A nanobody against a DUF1893 protein, swap by swap

The target was a DUF1893 domain-containing protein from Atopobiaceae.

Target sequence: MWSRSMVGTSTPATSDADMARARELLLAGGTTVAAVKGDVVLTSMEKGVRPLMKWVSRGISLEGFSVADKVVGKAPALLYCLLRARAVYAPVMSLPAKKMLEERGIAVSYDVGVNQVLNARRTGQCPVDASVADIDNPEAGLEAIGKCLERLAGTGGPAASHQ

Starting nanobody, numbered sequentially rather than by an antibody scheme: QVQLQESGGGLVQAGGSLRLSCAVSGIDVDDTNMYWYRQAPGKQRELVAIIFMLGSKSYADSAKGRFTISRDNTKNTVYLQMDNLKPEDTAVYYCNADEDSISYWGQGTQVTVSS

Folding the sequences together gives this model.
């Protein structure tokens, strides 16, 4: 008997109007993420997890939102869990991200599944996803992601922190 | 300036094959990820295949085992070989590249698969 996590197949894309609008906004260009709930729309053109980190820090909730995001690895997935998104669609999603989202009851759809999201140079795994590879608690993930972003900005370690 | 132009679409009977081409200028096809999307009538545009900068490939489940993405760096061209075509593959197929925050799209090429 098949489960919602069928191997080798993506779940059907949600047909609701909010998700359809989020996907249209995403592919029109100029955005990396679009979240929609009725008339409320949040978008960003910032890369990676940065828009999600900002939304978390501002106390934003995505409860009831349908989200389209260009690439979802485990780090964005942990943040969507904190944001309490209703549904996440991505053209590209990693298997660890799919698992994290499904375990937290977030509806998942994607076009292409990958074992891992790669870094910008395609030489290895995305460093932000690597920083949370062994973290399943979203609050711990948020902390690890923040530290990773500081290191990528060239301020690694507590002595270089501008906190 | 980045330009993408698809060709090779057409009408084909179910079970047949087509090869799509995407001629690219303004960027090198081996210096970025290259994508094929498709959009069927009344449906959302969906990703079908990726060829990553270093040459690895990934496919949507609907395409696995039937479609092959490839590239020819000397012609700066990306291909989508489509075999064992089905009526549900009927769509406009788009070549895509992302450069920074800008998405570049071709005009699309129509593929029609008759029963």
């Amino acid at each position: 008997m098949w489960s919602r996590s069928m191997v080798g197949t993506s779940t059907p894309a949600t047909s609701d109007a909010d998700m359809a609008r989020a996907r249209e906004l995403l592919l029109a260009g100029g955005t990396t993420v679009a979240a929609v709930k009725g008339d409320v729309v949040l978008t960003s053109m910032e890369k990676g997890v940065r828009p999600l980190m900002k939304w978390v820090s501002r106390g934003i909730s995505l409860e009831g939102f349908s989200v389209a995001d260009k690439v979802v690895g485990k780090a964005p997935a942990l943040l969507y869990c904190l944001l309490r998104a209703r549904a996440v669609y991505a053209p590209v999603m990693s298997l660890p991200a799919k698992k994290m989202l499904e375990e937290r009851g977030i509806a998942v759809s994607y076009d292409v599944g990958v074992n891992q999201v790669l870094n910008a140079r395609r030489t290895g795994q995305c460093p932000v996803d690597a920083s949370v590879a062994d973290i399943d608690n979203p609050e711990a993930g948020l902390e690890a992601i923040g530290k990773c972003l500081e290191r990528l900005a060239g301020t690694g370690g507590p002595a270089a922190s501008h906190q | 300036q980045v330009q993408l132009q698809e060709s090779g679409g057409g009408l084909v009977q179910a079970g047949g094959s087509l090869r799509l081409s995407c001629a690219v200028s303004g960027i090198d096809v081996d210096d970025t990820n290259m994508y094929w999307y498709r959009q069927a009538p009344g449906k959302q545009r969906e990703l079908v295949a990726i060829i990553f900068m270093l040459g690895s490939k990934s496919y949507a489940d609907s395409a696995k085992g039937r479609f092959t993405i490839s590239r020819d760096n000397t012609k700066n061209t990306v291909y989508l070989q489509m075999d064992n075509l089905k009526p549900e593959d009927t769509a406009v197929y788009y070549c895509n590249a992302d450069e920074d925050s800008i998405s570049y799209w071709g005009q699309g090429t129509q593929v029609t698969v008759s029963s």

Every structure, and every rise, fall or lack of change in affinity, was a computational estimate rather than a measurement.

The first trial made the swap L54N in the nanobody's CDR2, and predicted affinity stayed about the same. Leu54 had only grazed the target's Arg121, Arg122 and Thr123, and Asn54 grazed just Arg122. With so little contact, trading a greasy side chain for a polar one apparently mattered little. The starting design remained the reference, the best so far.

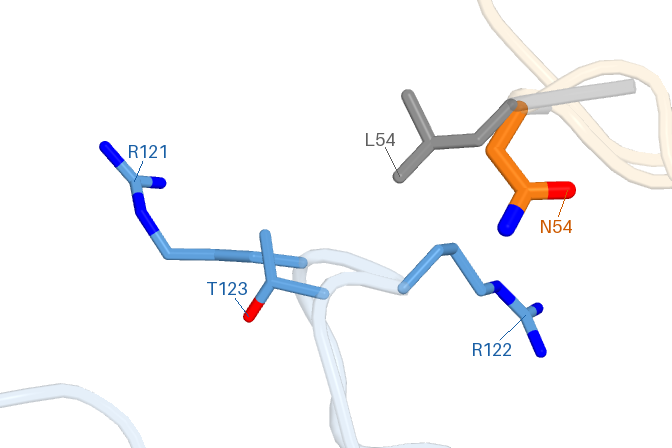
L54N beside the target's Arg121, Arg122 and Thr123, with the old side chain in gray, the new one in orange and target residues in blue. In every panel, a dashed line is a polar contact in that particular model; some don't hold up in repeat predictions, and the text doesn't count them.

The second trial combined I50R and L54P in CDR2 with S103N in CDR3. Predicted affinity was far lower, and the nanobody could not be placed reliably on the target. In the reference, Ile50 rested against the target's Val112 and Ser103 made a hydrogen bond to its Lys70. Arginine may have been too long and charged for the valine surface, and proline may have strained the loop, but no single swap could be blamed. None was kept.

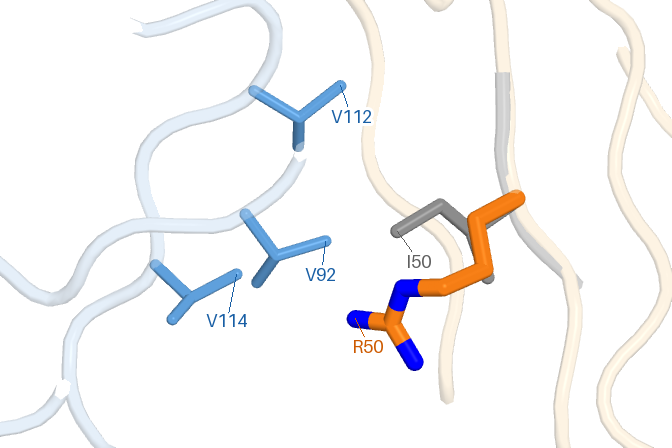
I50R near the target's Val92, Val112 and Val114, with the variant laid onto the earlier design's pose.

Next came D31E in CDR1, L54N again, and I102G in CDR3, which together gave a higher predicted affinity. Positions 31 and 102 had no lasting contact with the target before or after, and Asn54 only brushed the target's Arg122, so the contacts did not explain the gain. Since L54N alone had been neutral, the other swaps or the combination presumably mattered. All three entered the reference.

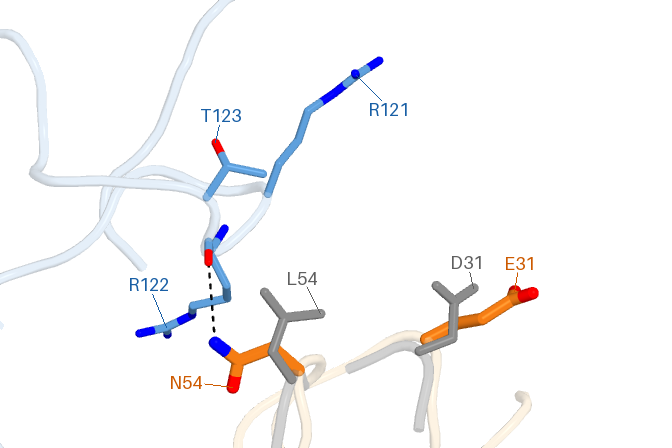
L54N and D31E, with the target's Arg121, Arg122 and Thr123.

With S58V in CDR2 and D98G in CDR3, the fourth trial's predicted affinity was much lower, and no trustworthy binding arrangement emerged. Ser58 had lightly touched the target's Val112 and Val114, while Asp98 had lain against its Lys70 in a salt bridge. Glycine cannot pair with a charge and also loosens a loop, which made it a plausible cause, though the valine may have contributed. The reference stood.

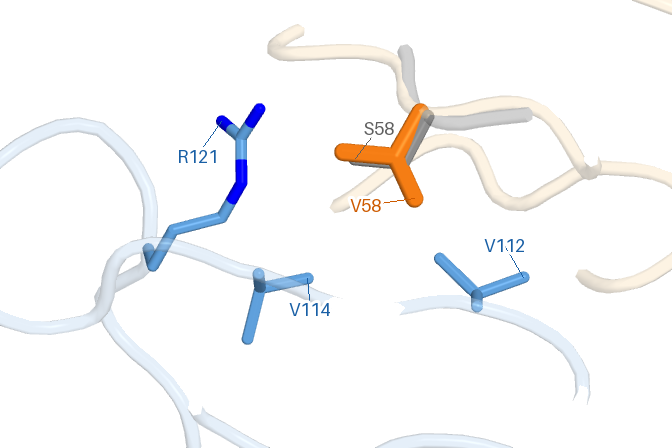
S58V with the target's Val112, Val114 and Arg121.

The fifth trial tested D100H alone, in CDR3, and predicted affinity was lower. Asp100 had both leaned on the target's Lys47, a loop residue, and formed a salt bridge with it. His100 kept the touch but lost the bridge. This suggested that the negative charge was what counted here, and the aspartate stayed.

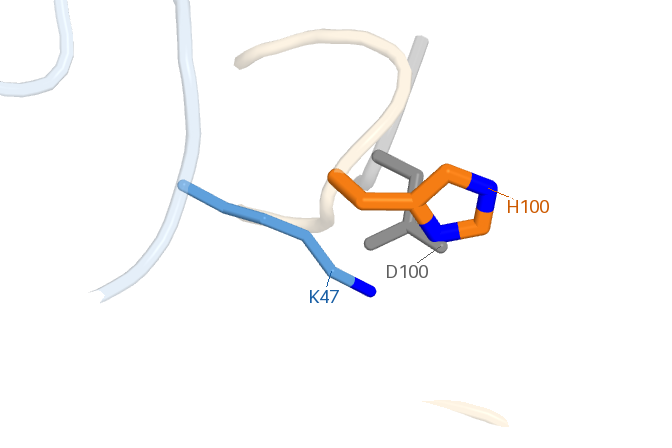
D100H next to the target's Lys47.

The sixth trial paired S56D in CDR2 with E99D in CDR3, for a higher predicted affinity. Ser56 had made no persistent contact, whereas Asp56 formed a salt bridge with the target's Arg122. Shortening Glu99 removed only a faint contact with the target's Lys47. The new charge pair was the likelier explanation, although neither swap was tested alone. Both were carried forward.

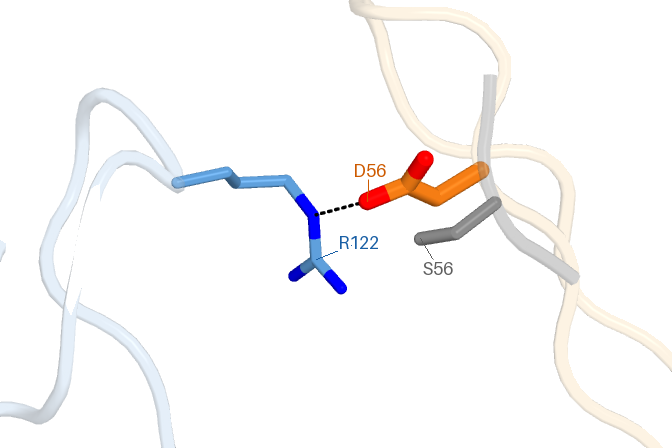
S56D and the target's Arg122.

In the seventh trial, F52H in CDR2 left predicted affinity lower. Phe52 had lain against the target's Arg122, and His52 did the same while adding a hydrogen bond. That bond evidently did not make up for a smaller, more polar ring, perhaps because a broad aromatic face suits arginine's flat, charged end. The reference was unchanged.

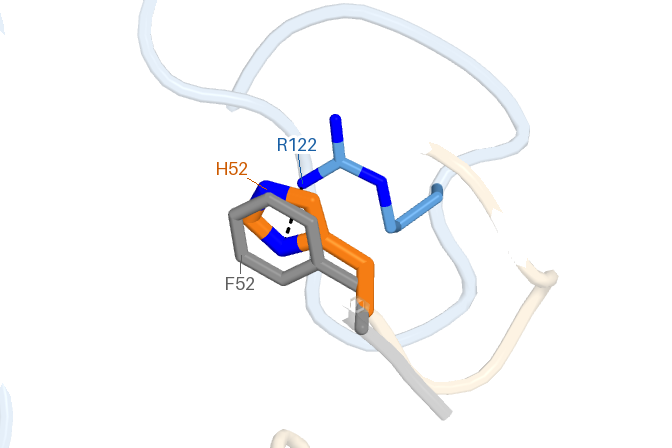
F52H against the target's Arg122.

The eighth trial made F52W at the same position, and predicted affinity came out higher. Trp52 kept the phenylalanine's contact with the target's Arg122 and also reached Val92, on a target strand. Nearby, the nanobody's Ile50 settled against Val112 and its Asn54 gained a hydrogen bond to Arg122. The larger ring seemed to cover more hydrophobic surface and help seat its neighbours. This became the reference.

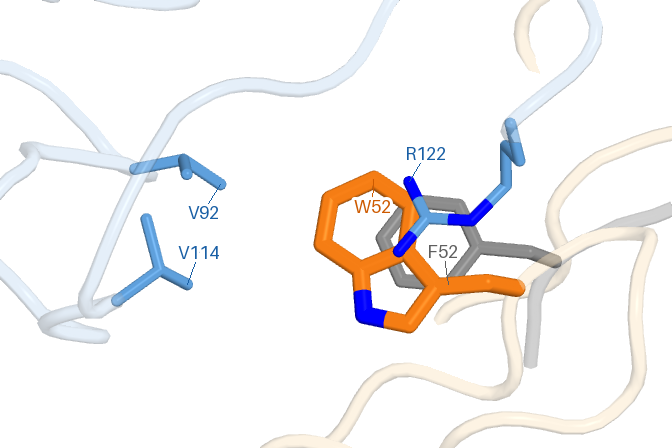
F52W with the target's Val92, Val114 and Arg122.

For the ninth trial, W52F was joined by D99Y. Predicted affinity was lower. Phe52 still met the target's Arg122 but not Val92, and the Ile50 contact and Asn54 hydrogen bond disappeared. Tyr99 found no stable partner, though the nanobody's Ser103 now touched the target's Gly29. Undoing the tryptophan could account for the decline, leaving the tyrosine's effect unknown. Neither swap was retained.

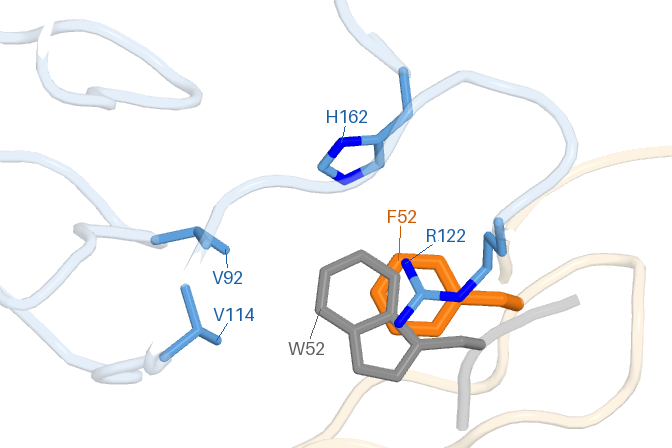
W52F with the target's Val92, Val114, Arg122 and His162.

The tenth trial, I50V, left predicted affinity essentially unchanged. One carbon shorter, Val50 no longer held the contact Ile50 had with the target's Val112. The nanobody's Asp56 also lost its bridge to Arg122, while its Asp98 lay closer against Lys70. Either these shifts offset each other or the lost contacts were individually worth little. The reference kept Ile50.

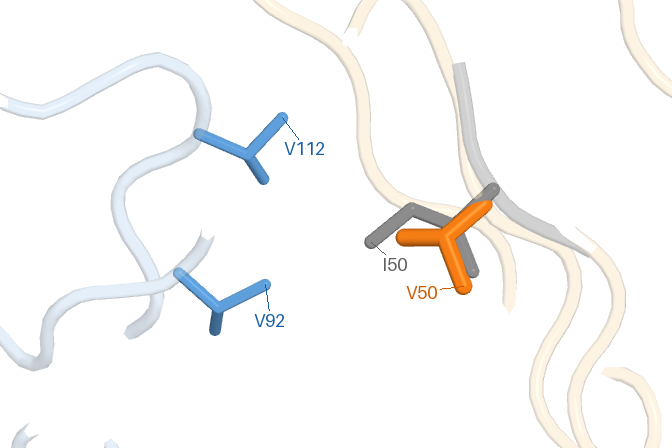
I50V near the target's Val92 and Val112.

The eleventh trial tried W52D, and predicted affinity was lower. Asp52 touched the target's Arg122 and formed a salt bridge with it, but gave up the tryptophan's contact with Val92. Meanwhile the nanobody's Asn54 lost its hold on that arginine and Asp56 lost its bridge. The new acid appeared to displace existing partners rather than add to them, so Trp52 remained.

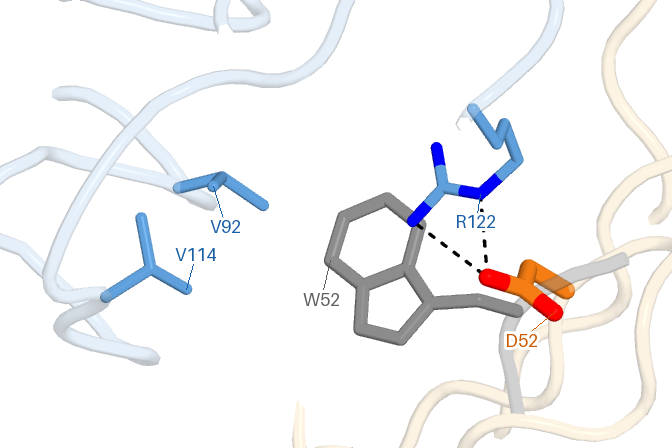
W52D with the target's Val92, Val114 and Arg122.

Y59F, in CDR2, was the twelfth trial and made no appreciable difference to predicted affinity. Both rings merely skimmed the target's Val112, implying that the tyrosine hydroxyl did little at the interface. The swap was not adopted.

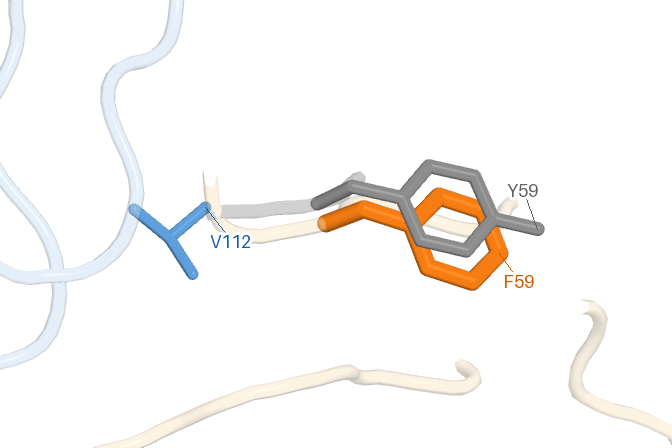
Y59F beside the target's Val112.

The thirteenth trial brought together N54L and S58G, and predicted affinity was far lower. Leu54 still lay against the target's Arg122 but could not make the asparagine's hydrogen bond, and the Asp56 bridge went too. Gly58 kept only a slight touch on the target's Val112, while Trp52 gained contact with Val114. Leucine and asparagine had been interchangeable in the starting design, so either asparagine mattered more once Trp52 and Asp56 were present, or glycine unsettled CDR2, or both. The reference stayed.

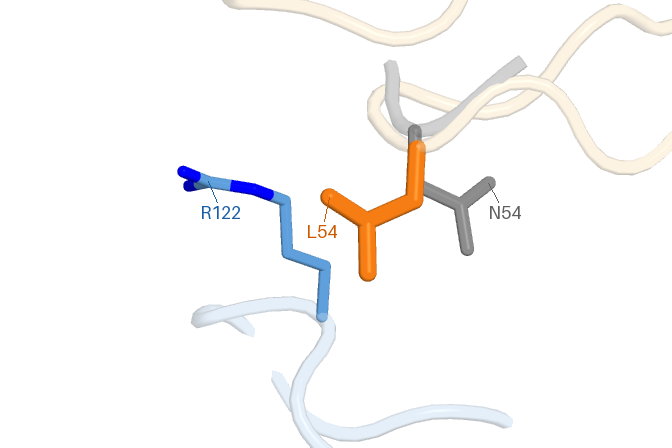
N54L and the target's Arg122.

M53D in CDR2 and D98Q in CDR3 made up the fourteenth trial, whose predicted affinity was lower. Met53 had brushed the target's Ala120 and Arg122. Asp53 lay against Arg122 and formed a salt bridge, but the bonds from Asn54 and Asp56 vanished, again suggesting competition for one arginine. Neutral Gln98 traded a salt bridge with the target's Lys70 for a glancing contact. Either change could have been responsible, and both were discarded.

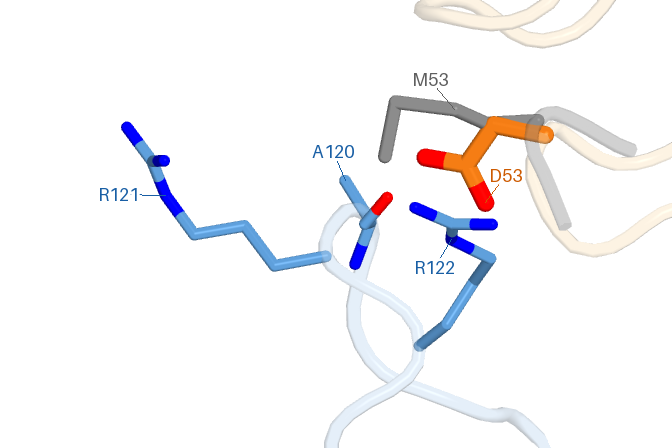
M53D with the target's Ala120, Arg121 and Arg122.

The fifteenth trial combined S58L, Y59K and D100W, giving a much lower predicted affinity. Leu58 made fuller contact with the target's Val112 and Val114 than serine had, and Lys59, like the tyrosine, hardly met Val112. Trp100, however, lost the aspartate's bridge to the target's Lys47 and found nothing in its place. The nanobody shifted, losing the Ile50 contact and the Asn54 hydrogen bond. Losing the bridge fitted the earlier D100H result, but the extra damage could not be assigned to one swap. The reference held.

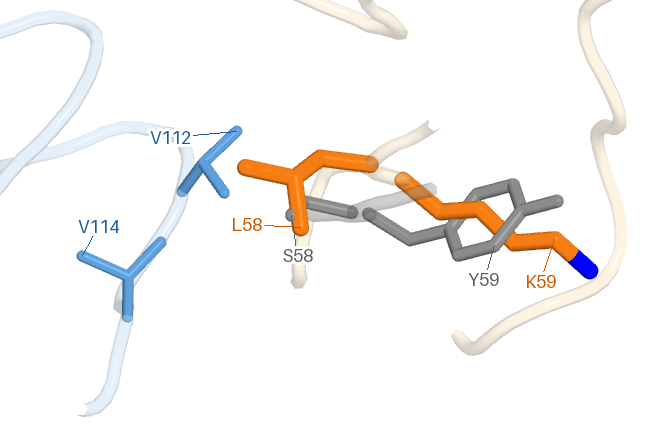
S58L and Y59K with the target's Val112 and Val114.

The best design overall was therefore the one from the eighth trial, carrying D31E, F52W, L54N, S56D, E99D and I102G. Its predicted affinity was far higher than the start's, and its interface was modelled with confidence.

Final sequence: QVQLQESGGGLVQAGGSLRLSCAVSGIDVDETNMYWYRQAPGKQRELVAIIWMNGDKSYADSAKGRFTISRDNTKNTVYLQMDNLKPEDTAVYYCNADDDSGSYWGQGTQVTVSS

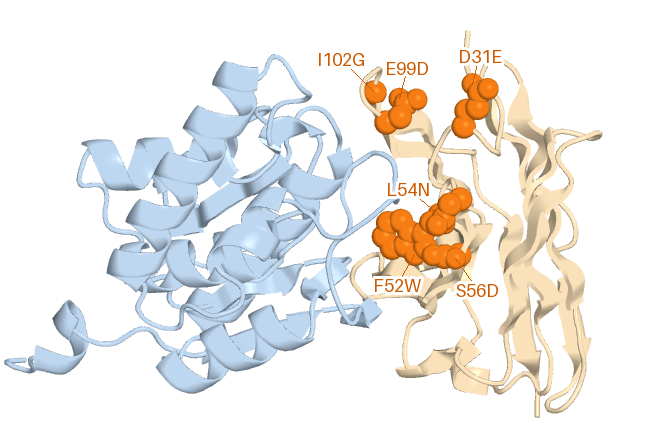
The whole final complex, with the target in pale blue, the nanobody in pale orange and side chains that differ from the start as orange spheres.

Taken together, the predictions favored surrounding the target's Arg122 with complementary CDR2 side chains: a large aromatic at 52 that also reached Val92, a hydrogen-bonding asparagine at 54 and an acid at 56. In CDR3 they favored aspartates at 98 and 100, facing the target's Lys70 and Lys47. Position 50, by the target's Val112, accepted isoleucine or valine, and position 59 took tyrosine or phenylalanine.

The framework supplied the rest of the modelled interface, though no swap tested it. The nanobody's Tyr37, Arg45 and Trp105 covered the target's helical Leu27, and Gln44 lay against Ala20 and Arg23. The nanobody's Leu47 met the target's Pro91, Asp111 and Val112, while its Glu46 remained close to the like charge of Asp111.

The predictions argued against removing either lysine-facing aspartate, putting a smaller or more polar residue at 52, or crowding further acids around Arg122. They also suggested caution in replacing Ser58, since every variant that did so had far lower predicted affinity, although always alongside other swaps. Above all, they favored new contacts that left the neighbouring ones intact.